Review of a minibinder against bacterial superoxide dismutase

The starting design is a 63-residue minibinder that lays two helices against a bacterial superoxide dismutase. Every structure and outcome here comes from computation, and none from measurement.

Target: MHQLPQLPYELDVLEPYIDAKTMEIHHGKHHAAYVDKLNSALQKHAELQAKPLAELLTAMEDVPEDIRTAVRNNGGGHFNHSLFWRVMKKAGGGEPRGELLEAIRSAFGPFSEFKSRFSRAGLELFGSGWTWLCWRDGELGIQTTPNQDNPLMNGAGEPILGLDVWEHAYYLQYQNRRAEYMEAWWNVVNWAEVGDNLAAAKKAGAHPGLH

Starting binder: VSARRRRLLRLVDRAQGRVFDADHAVMAEAHDDGSVTGETRQAIGRAFARIFAALYEIEDLLR

This is the structural model for those sequences.
């Protein structure tokens, strides 16, 4: 059975950048629904339900056709949000350090250029989806995916940072102002966790990352 | 909280679940339909967010 992870912080910790009501709903309603619906889809498939989430999503073609859409949407939602909570923190933001900063510089140049490219990718993604920083073949890259798709499903690398740009992620506080949401979000990024994700991605080699 | 109040909250919870399903189905179909513009997909997403906000408001009033 897949489980809704506890938030690593209290509901109001990301204020004023992401309000407590949004966090309560986004985690307690939306993420919880993805977990519940994923478990329901896997109910008749004990061997698939026993798989680590990342392994399940990496091999979507092995998921029975009659549940594939449900597993894609709800397994994707579960994975994406599980990563999302961990890469934010109280008093986050600033700049990454060490190997993560060097990898960013190698791929994008100055950190400010990376931020600009990442933000532009999220703004240019019309509709619901996610913006990713991914590790693939020795290099970082920026990607976007629609709805609850993620890079594991497409063999496009290991996501180490993700930003939810579904309207539900920001509408209560920011309404139609996605750009303001994204600007605020940079203040809560947990760069230490992103660095740990990069280290894990490098260790995993050819396989996508963790749960 | 009374038994009646808990029953009302369950009805609201079911409505939230149905809107969740509709939101995801509509967004997937709109993404796959080449005639639906990106602006339209984003406007649909905002409309669903508004419906959720209204349902959470009803839930809060019943607590």
């Amino acid at each position: 059975m897949h489980q809704l992870p506890q938030l690593p912080y209290e509901l109001d910790v990301l204020e004023p950048y992401i309000d407590a009501k949004t966090m309560e709903i986004h985690h307690g309603k939306h993420h919880a629904a993805y977990v519940d619906k994923l478990n329901s889809a896997l109910q008749k498939h004990a061997e698939l339900q026993a798989k680590p989430l990342a392994e399940l999503l990496t091999a979507m073609e092995d998921v029975p056709e009659d549940i594939r859409t449900a597993v894609r949407n709800n397994g994707g939602g579960h994975f994406n949000h599980s990563l999302f909570w961990r890469v934010m923190k109280k008093a986050g933001g600033g700049e990454p350090r060490g190997e993560l900063l060097e990898a960013i510089r190698s791929a994008f140049g100055p950190f400010s250029e990376f931020k600009s490219r990442f933000s532009r990718a999220g703004l240019e993604l019309f509709g619901s989806g996610w913006t990713w920083l991914c590790w693939r073949d020795g290099e970082l890259g920026i990607q976007t995916t629609p709805n609850q798709d993620n890079p594991l499903m497409n063999g496009a690398g290991e996501p180490i940072l993700g930003l939810d740009v579904w309207e539900h992620a920001y509408y209560l506080q920011y309404q139609n102002r996605r750009a303001e949401y994204m600007e605020a979000w940079w203040n809560v990024v947990n760069w230490a966790e992103v660095g740990d994700n990069l280290a894990a991605a490098k260790k995993a080699g050819a396989h996508p990352g963790l749960h | 909280v009374s038994a009646r109040r808990r029953r009302l909250l369950r009805l609201v919870d079911r409505a939230q679940g149905r809107v969740f399903d509709a939101d995801h189905a509509v967004m997937a179909e709109a993404h796959d339909d080449g005639s639906v513009t990106g602006e339209t997909r984003q406007a649909i997403g905002r409309a669903f967010a508004r419906i959720f906000a209204a349902l959470y408001e009803i839930e809060d009033l019943l607590r």

On the binder's first helix, Phe20 and His24 meet target Tyr34. On the second, Arg46, Ala49 and Arg50 cover the target's Glu167 and Tyr171. Acidic side chains on both helices pair with target lysines. Each candidate edits the baseline, the best design so far, and is compared with it.

The first candidate combines Gly38Trp and Gln42Glu, where the glycine grazes target Phe126 and the glutamine rests on it. Predicted binding deteriorates. Trp38 reaches that ring, but Glu42 loses it and sits near target Glu167, where like charges may repel.

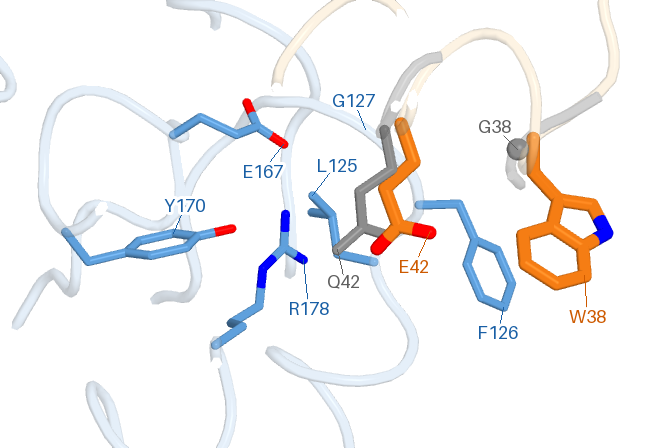
Gly38Trp and Gln42Glu, old side chains gray and new ones orange, with target Phe126 and Glu167 in blue. The close-ups each come from a single predicted structure, whose polar contacts are dashed; the text goes by what most predictions agree on, which may be fewer bonds.

Ala49Lys and Phe52Leu replace an alanine against target Glu167 and Tyr171 and a ring against target His30. This variant is predicted to bind far worse. It has no reliable modelled placement, so crowding by the long lysine is only a guess.

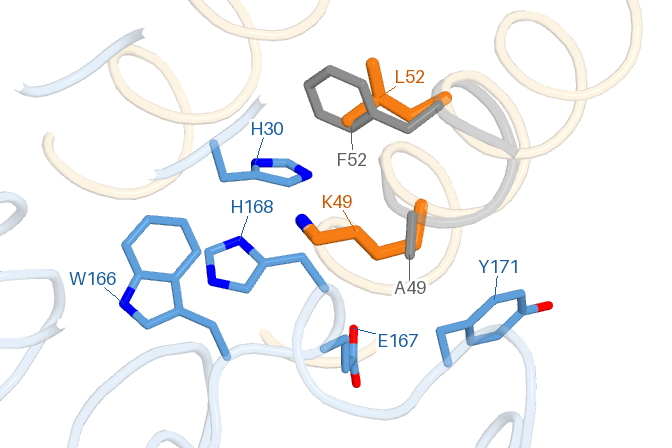
Ala49Lys and Phe52Leu with target His30, Glu167 and Tyr171.

Arg46His and Ala49Val change the same alanine and an arginine lying on target Glu167 and Asn176. The complex is predicted to be about as tight as the baseline. His46 adds target Tyr171 and Val49 adds target His168, gains perhaps offset by first-helix contacts lost at target Lys29 and His30.

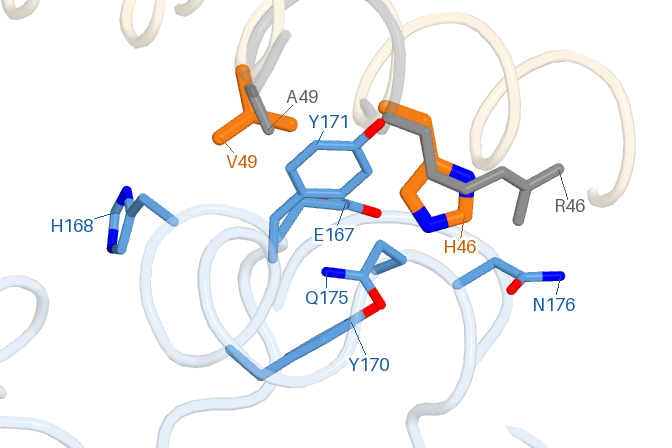
Arg46His and Ala49Val with target Glu167, His168 and Tyr171.

Ala28Pro and Gly38Gln alter residues that skim target Asn147 and Phe126, respectively. Modelled binding weakens. Gln38 settles on the target ring, but proline lacks a backbone hydrogen bond donor and may strain the first helix.

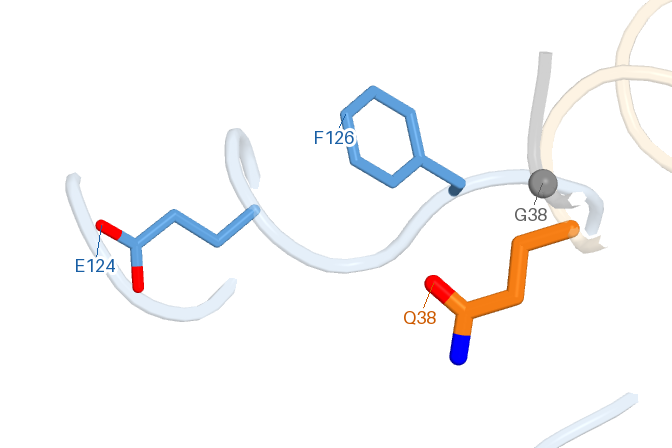
Gly38Gln with target Glu124 and Phe126.

Phe20Met, Gly45Phe and Tyr56Ala come together. Phe20 nestles among target His30, Ala33, Tyr34 and Lys37, Gly45 brushes target Glu167, and Tyr56 covers target Ile25 and Lys29. The variant is expected to bind worse. Phe45 finds target Trp166 and Tyr170, but the binder shifts, Met20 loses target Tyr34 and Lys37, and Ala56 touches little. The new ring apparently cannot replace the two removed.

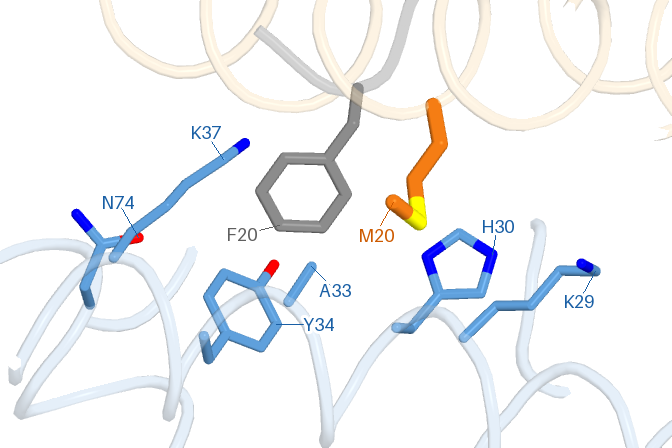
Phe20Met with target His30, Ala33, Tyr34 and Lys37.

His24Ala and Glu59Asp shorten a histidine that hydrogen bonds to target Tyr34 and leans on target Trp166, and a glutamate paired with target Lys29. The predicted complex is looser than the baseline. Those interactions largely vanish, presumably because neither replacement has the reach.

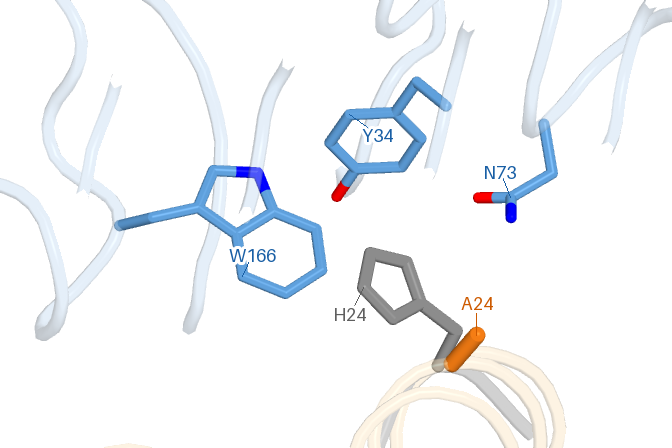
His24Ala with target Tyr34, Asn73 and Trp166.

Gly17Glu and Tyr56Asn change a glycine just touching target Lys37 and the tyrosine over target Ile25 and Lys29. Computed binding declines. Glu17 forms a salt bridge with target Lys37, while Asn56 keeps only target Ile25, suggesting that the added charge pair is worth less than the lost ring.

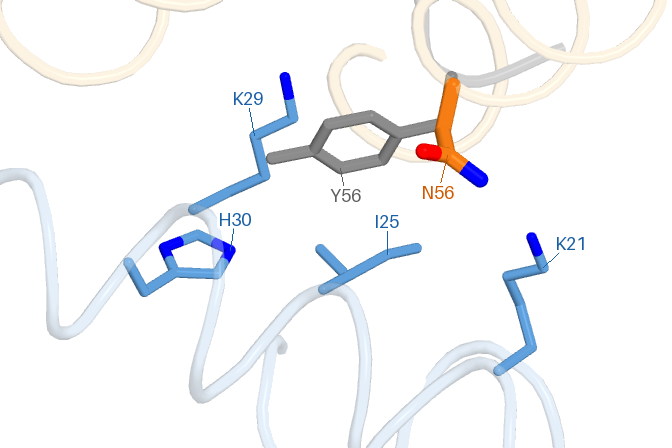
Tyr56Asn with target Ile25 and Lys29.

Arg41Pro and Gly45Ser replace residues in faint contact with the target, the first at Phe126 and Gly127, the second at Glu167. The variant is expected to bind worse. Pro41 meets target Phe126 and Ser45 hydrogen bonds to target Ser128, so the contacts do not explain the loss; proline may disturb the helix.

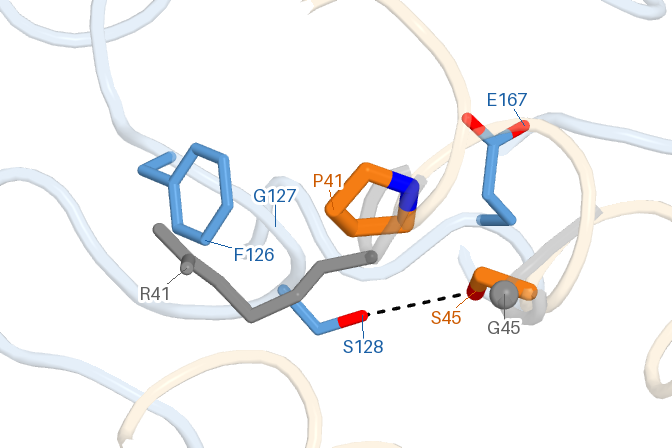
Arg41Pro and Gly45Ser with target Phe126, Ser128 and Glu167.

Phe20Val, Gly45His and Arg63Tyr change the ring beside target Tyr34, the glycine near target Glu167, and an arginine paired with target Glu24. The modelled complex holds less tightly than the baseline. His45 gains hydrogen bonds to target Ser128 and Glu167, but Val20 loses target Ala33, Tyr34 and Lys37, and Tyr63 finds no lasting partner. The losses likely dominate.

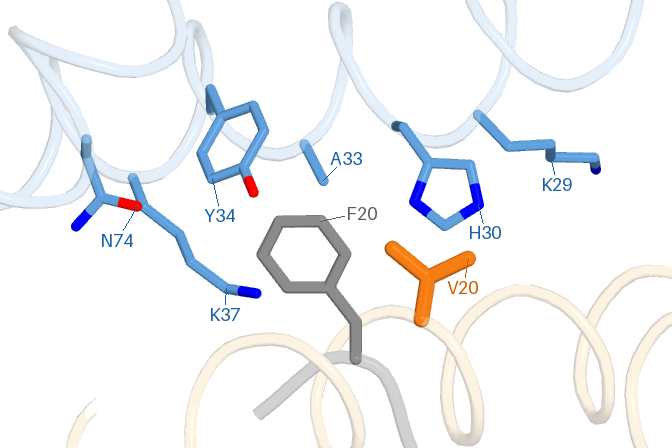
Phe20Val with target Lys29, His30, Tyr34 and Lys37.

Ala49Asn and Ala53Glu enlarge the alanine on target Glu167 and Tyr171 and another that grazes target Leu172. Predicted binding deteriorates. Asn49 adds target His168 and Glu53 presses on the leucine, but burying polar groups without new hydrogen bonds may be costly.

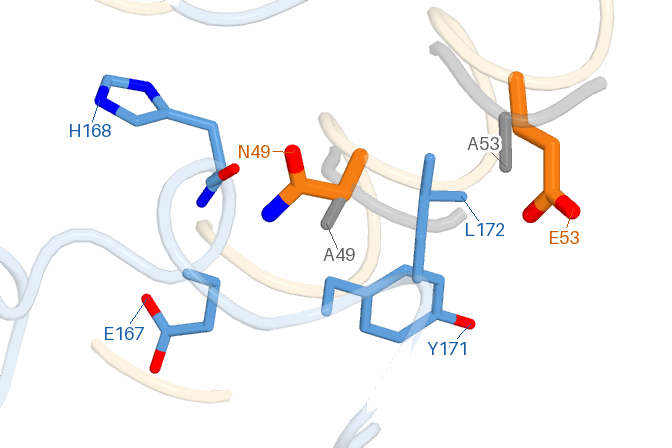
Ala49Asn and Ala53Glu with target His168, Tyr171 and Leu172.

Ala28Gly, Glu39Tyr and Arg46Tyr alter light contacts with target Asn147 and Phe126, and the arginine on target Glu167 and Asn176. The variant is predicted to bind much worse. No dependable arrangement of the complex emerges, leaving no contacts to explain why.

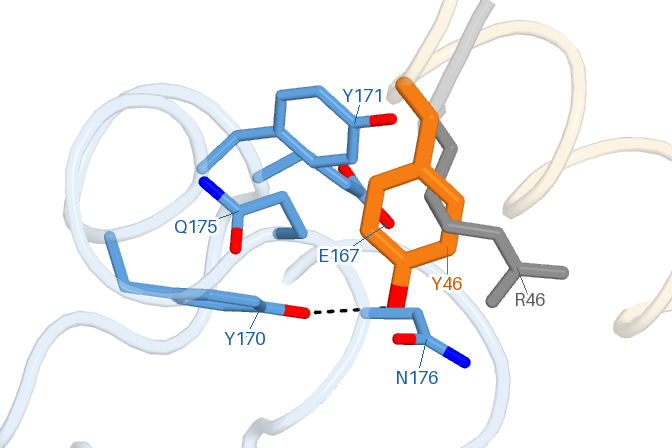
Arg46Tyr with target Glu167, Tyr171 and Asn176.

Ala28Arg, Arg41Lys and Glu59Tyr replace residues skimming target Asn147 and Phe126, and the glutamate bridging to target Lys29. The complex is expected to hold about as tightly as the baseline. Arg28 bonds to target Asn73 and Asp149, though near the positive target Arg72, and Lys41 rests on target Phe126. Losing the salt bridge at binder position 59 may cancel these gains. The starting design remains the baseline.

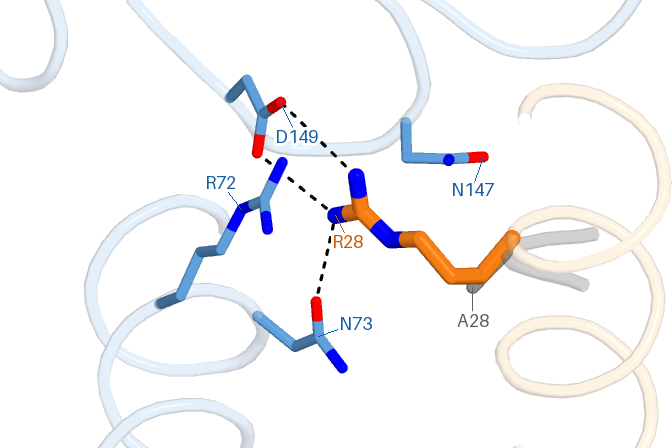
Ala28Arg with target Arg72, Asn73 and Asp149.

His24Asn and Ala28Glu change the histidine on target Tyr34 and Trp166 and the alanine near target Asn147. Predicted binding improves, and both edits enter the baseline. Unlike alanine, Asn24 keeps the hydrogen bond to target Tyr34, while binder Met27 takes up target Trp166. Glu28 pairs with target Arg72 and hydrogen bonds to target Asn147. Engaging this polar patch while keeping the existing bond plausibly explains the gain.

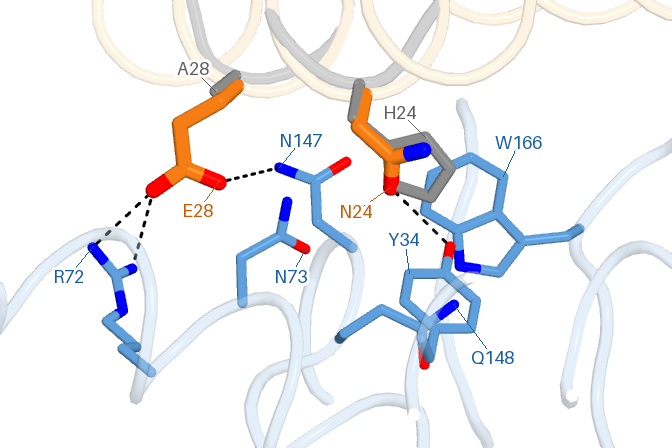
His24Asn and Ala28Glu with target Tyr34, Arg72 and Asn147.

Met27Gln and Glu28Arg replace that methionine on target Trp166 and reverse the charge facing target Arg72. The variant is predicted to bind better, and becomes the baseline. Gln27 hydrogen bonds to target Ser128, while Arg28 hydrogen bonds to target Asn73 and forms a salt bridge with target Asp149. Together these links seem to outweigh having two arginines side by side.

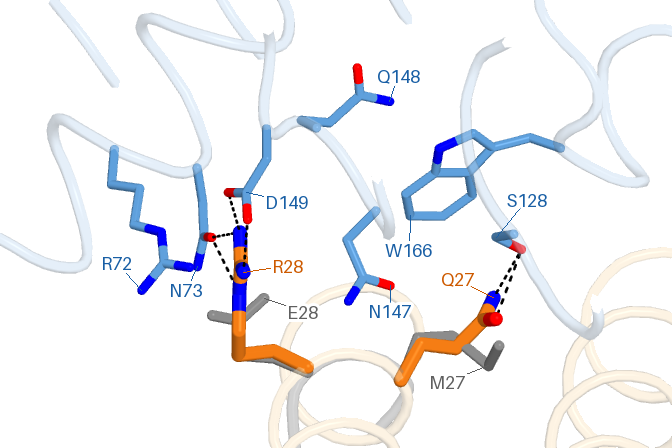
Met27Gln and Glu28Arg with target Arg72, Asn73, Ser128 and Asp149.

Arg46Ser, Tyr56Phe and Arg63Tyr follow. In this baseline Arg46 has a salt bridge to target Glu167, Tyr56 hydrogen bonds to target His30, and Arg63 lies near target Lys21. The predicted complex is far looser. Ser46 hardly reaches the target, Phe56 keeps its packing but lacks the bonding hydroxyl, and Tyr63 has no stable partner. Weakening two second-helix contacts at once is the likely cause.

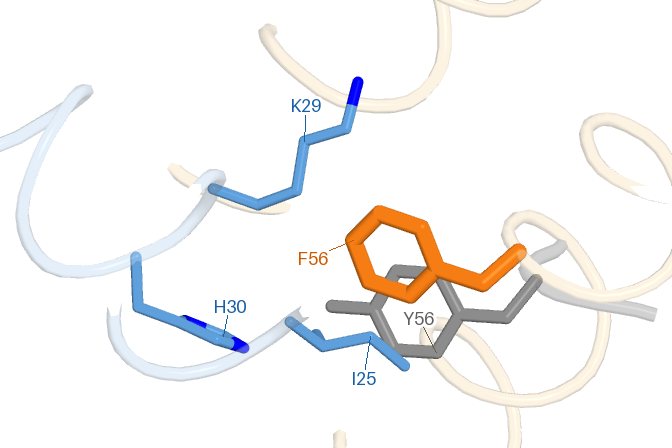
Tyr56Phe with target Ile25, Lys29 and His30.

Val19Thr, His31Tyr and Arg46Trp change a valine with no regular target contact, a histidine on target Pro146, and the arginine paired with target Glu167. Modelled binding improves, and all three edits carry forward. Thr19 stays unengaged and Tyr31 keeps the proline contact. Trp46 spreads over target Glu167, Tyr171 and Asn176 and hydrogen bonds to target Tyr170, while binder Gln27 gains a bond to target Glu167. The broad indole with its NH donor may suit this site, though no candidate isolates it.

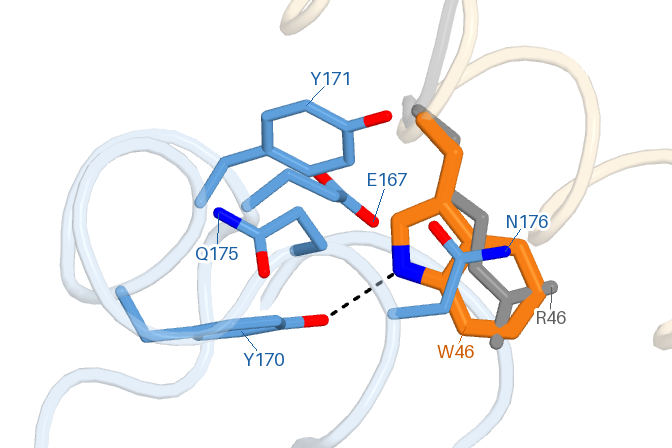
Arg46Trp with target Glu167, Tyr170, Tyr171 and Asn176.

Arg28Asp and Ala49Thr replace the arginine bonded to target Asn73 and Asp149 and the alanine on target Tyr171. The variant is expected to bind far worse. Asp28 pairs only with target Arg72, Thr49 adds target Glu167, and binder Gln27 loses its bond to target Ser128. Aspartate may be too short to sustain the polar network, although the threonine could share the blame.

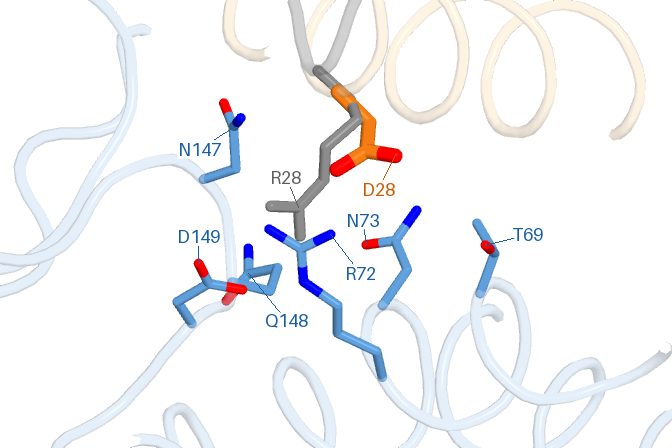
Arg28Asp with target Arg72, Asn73 and Asp149.

Gln16Tyr and Arg50Leu replace hydrogen bond partners of target Lys29 and Tyr171, respectively. The complex is predicted to hold less tightly than the baseline. Tyr16 bonds to target His30 instead, Leu50 touches its tyrosine without bonding, and binder Gln27 loses its bond to target Glu167. The added packing apparently does not repay the lost polar links.

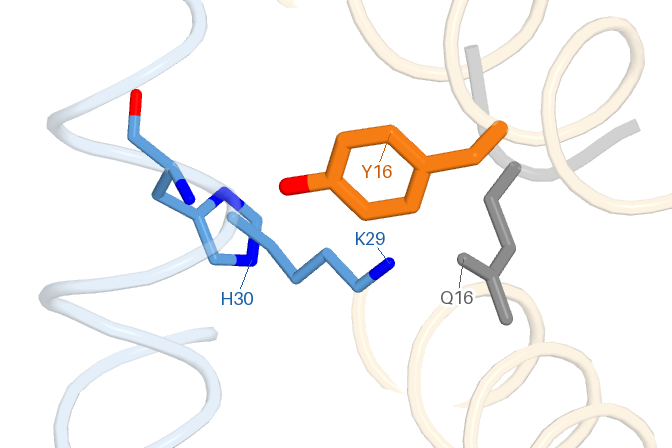
Gln16Tyr with target Lys29 and His30.

The best design therefore carries Val19Thr, His24Asn, Met27Gln, Ala28Arg, His31Tyr and Arg46Trp. It is predicted to bind far better than the start, with a confidently modelled interface.

Final binder: VSARRRRLLRLVDRAQGRTFDADNAVQREAYDDGSVTGETRQAIGWAFARIFAALYEIEDLLR

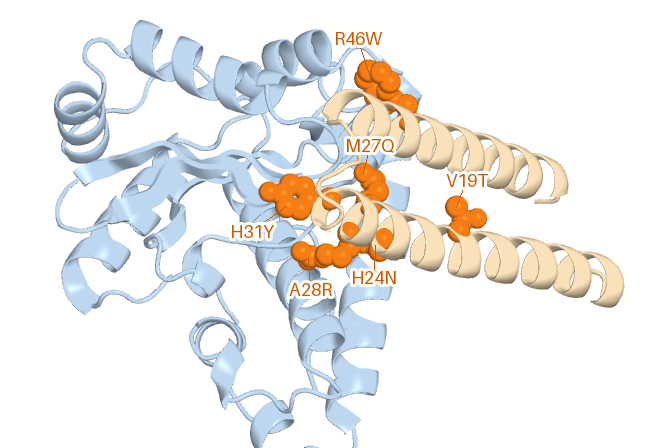
The final complex, target pale blue and binder pale orange, with side chains that differ from the start as orange spheres.

On the binder's first helix, the predictions favor phenylalanine at 20 against the target helix bearing His30 and Tyr34, and a hydrogen bonding residue at 24 for that tyrosine. They also favor long polar side chains nearby: glutamine at 27 for target Ser128 and Glu167, together with arginine at 28 for target Asn73 and Asp149. On the second helix they favor tryptophan at 46, a small nonpolar residue at 49 and arginine at 50 around target Tyr171, and tyrosine at 56 beside target Ile25 and His30. Binder acids at 21, 59 and 60 remain paired with target lysines.

The predictions disfavor designs with proline inside a helix, smaller residues at 20 or 56, polar residues at 49, or replacements for the glycines at 38 and 45. Because every candidate combines edits, these preferences are inferences. The recurring pattern is that a new contact seldom raises predicted binding when it comes at the cost of the rings and hydrogen bonds already holding the interface.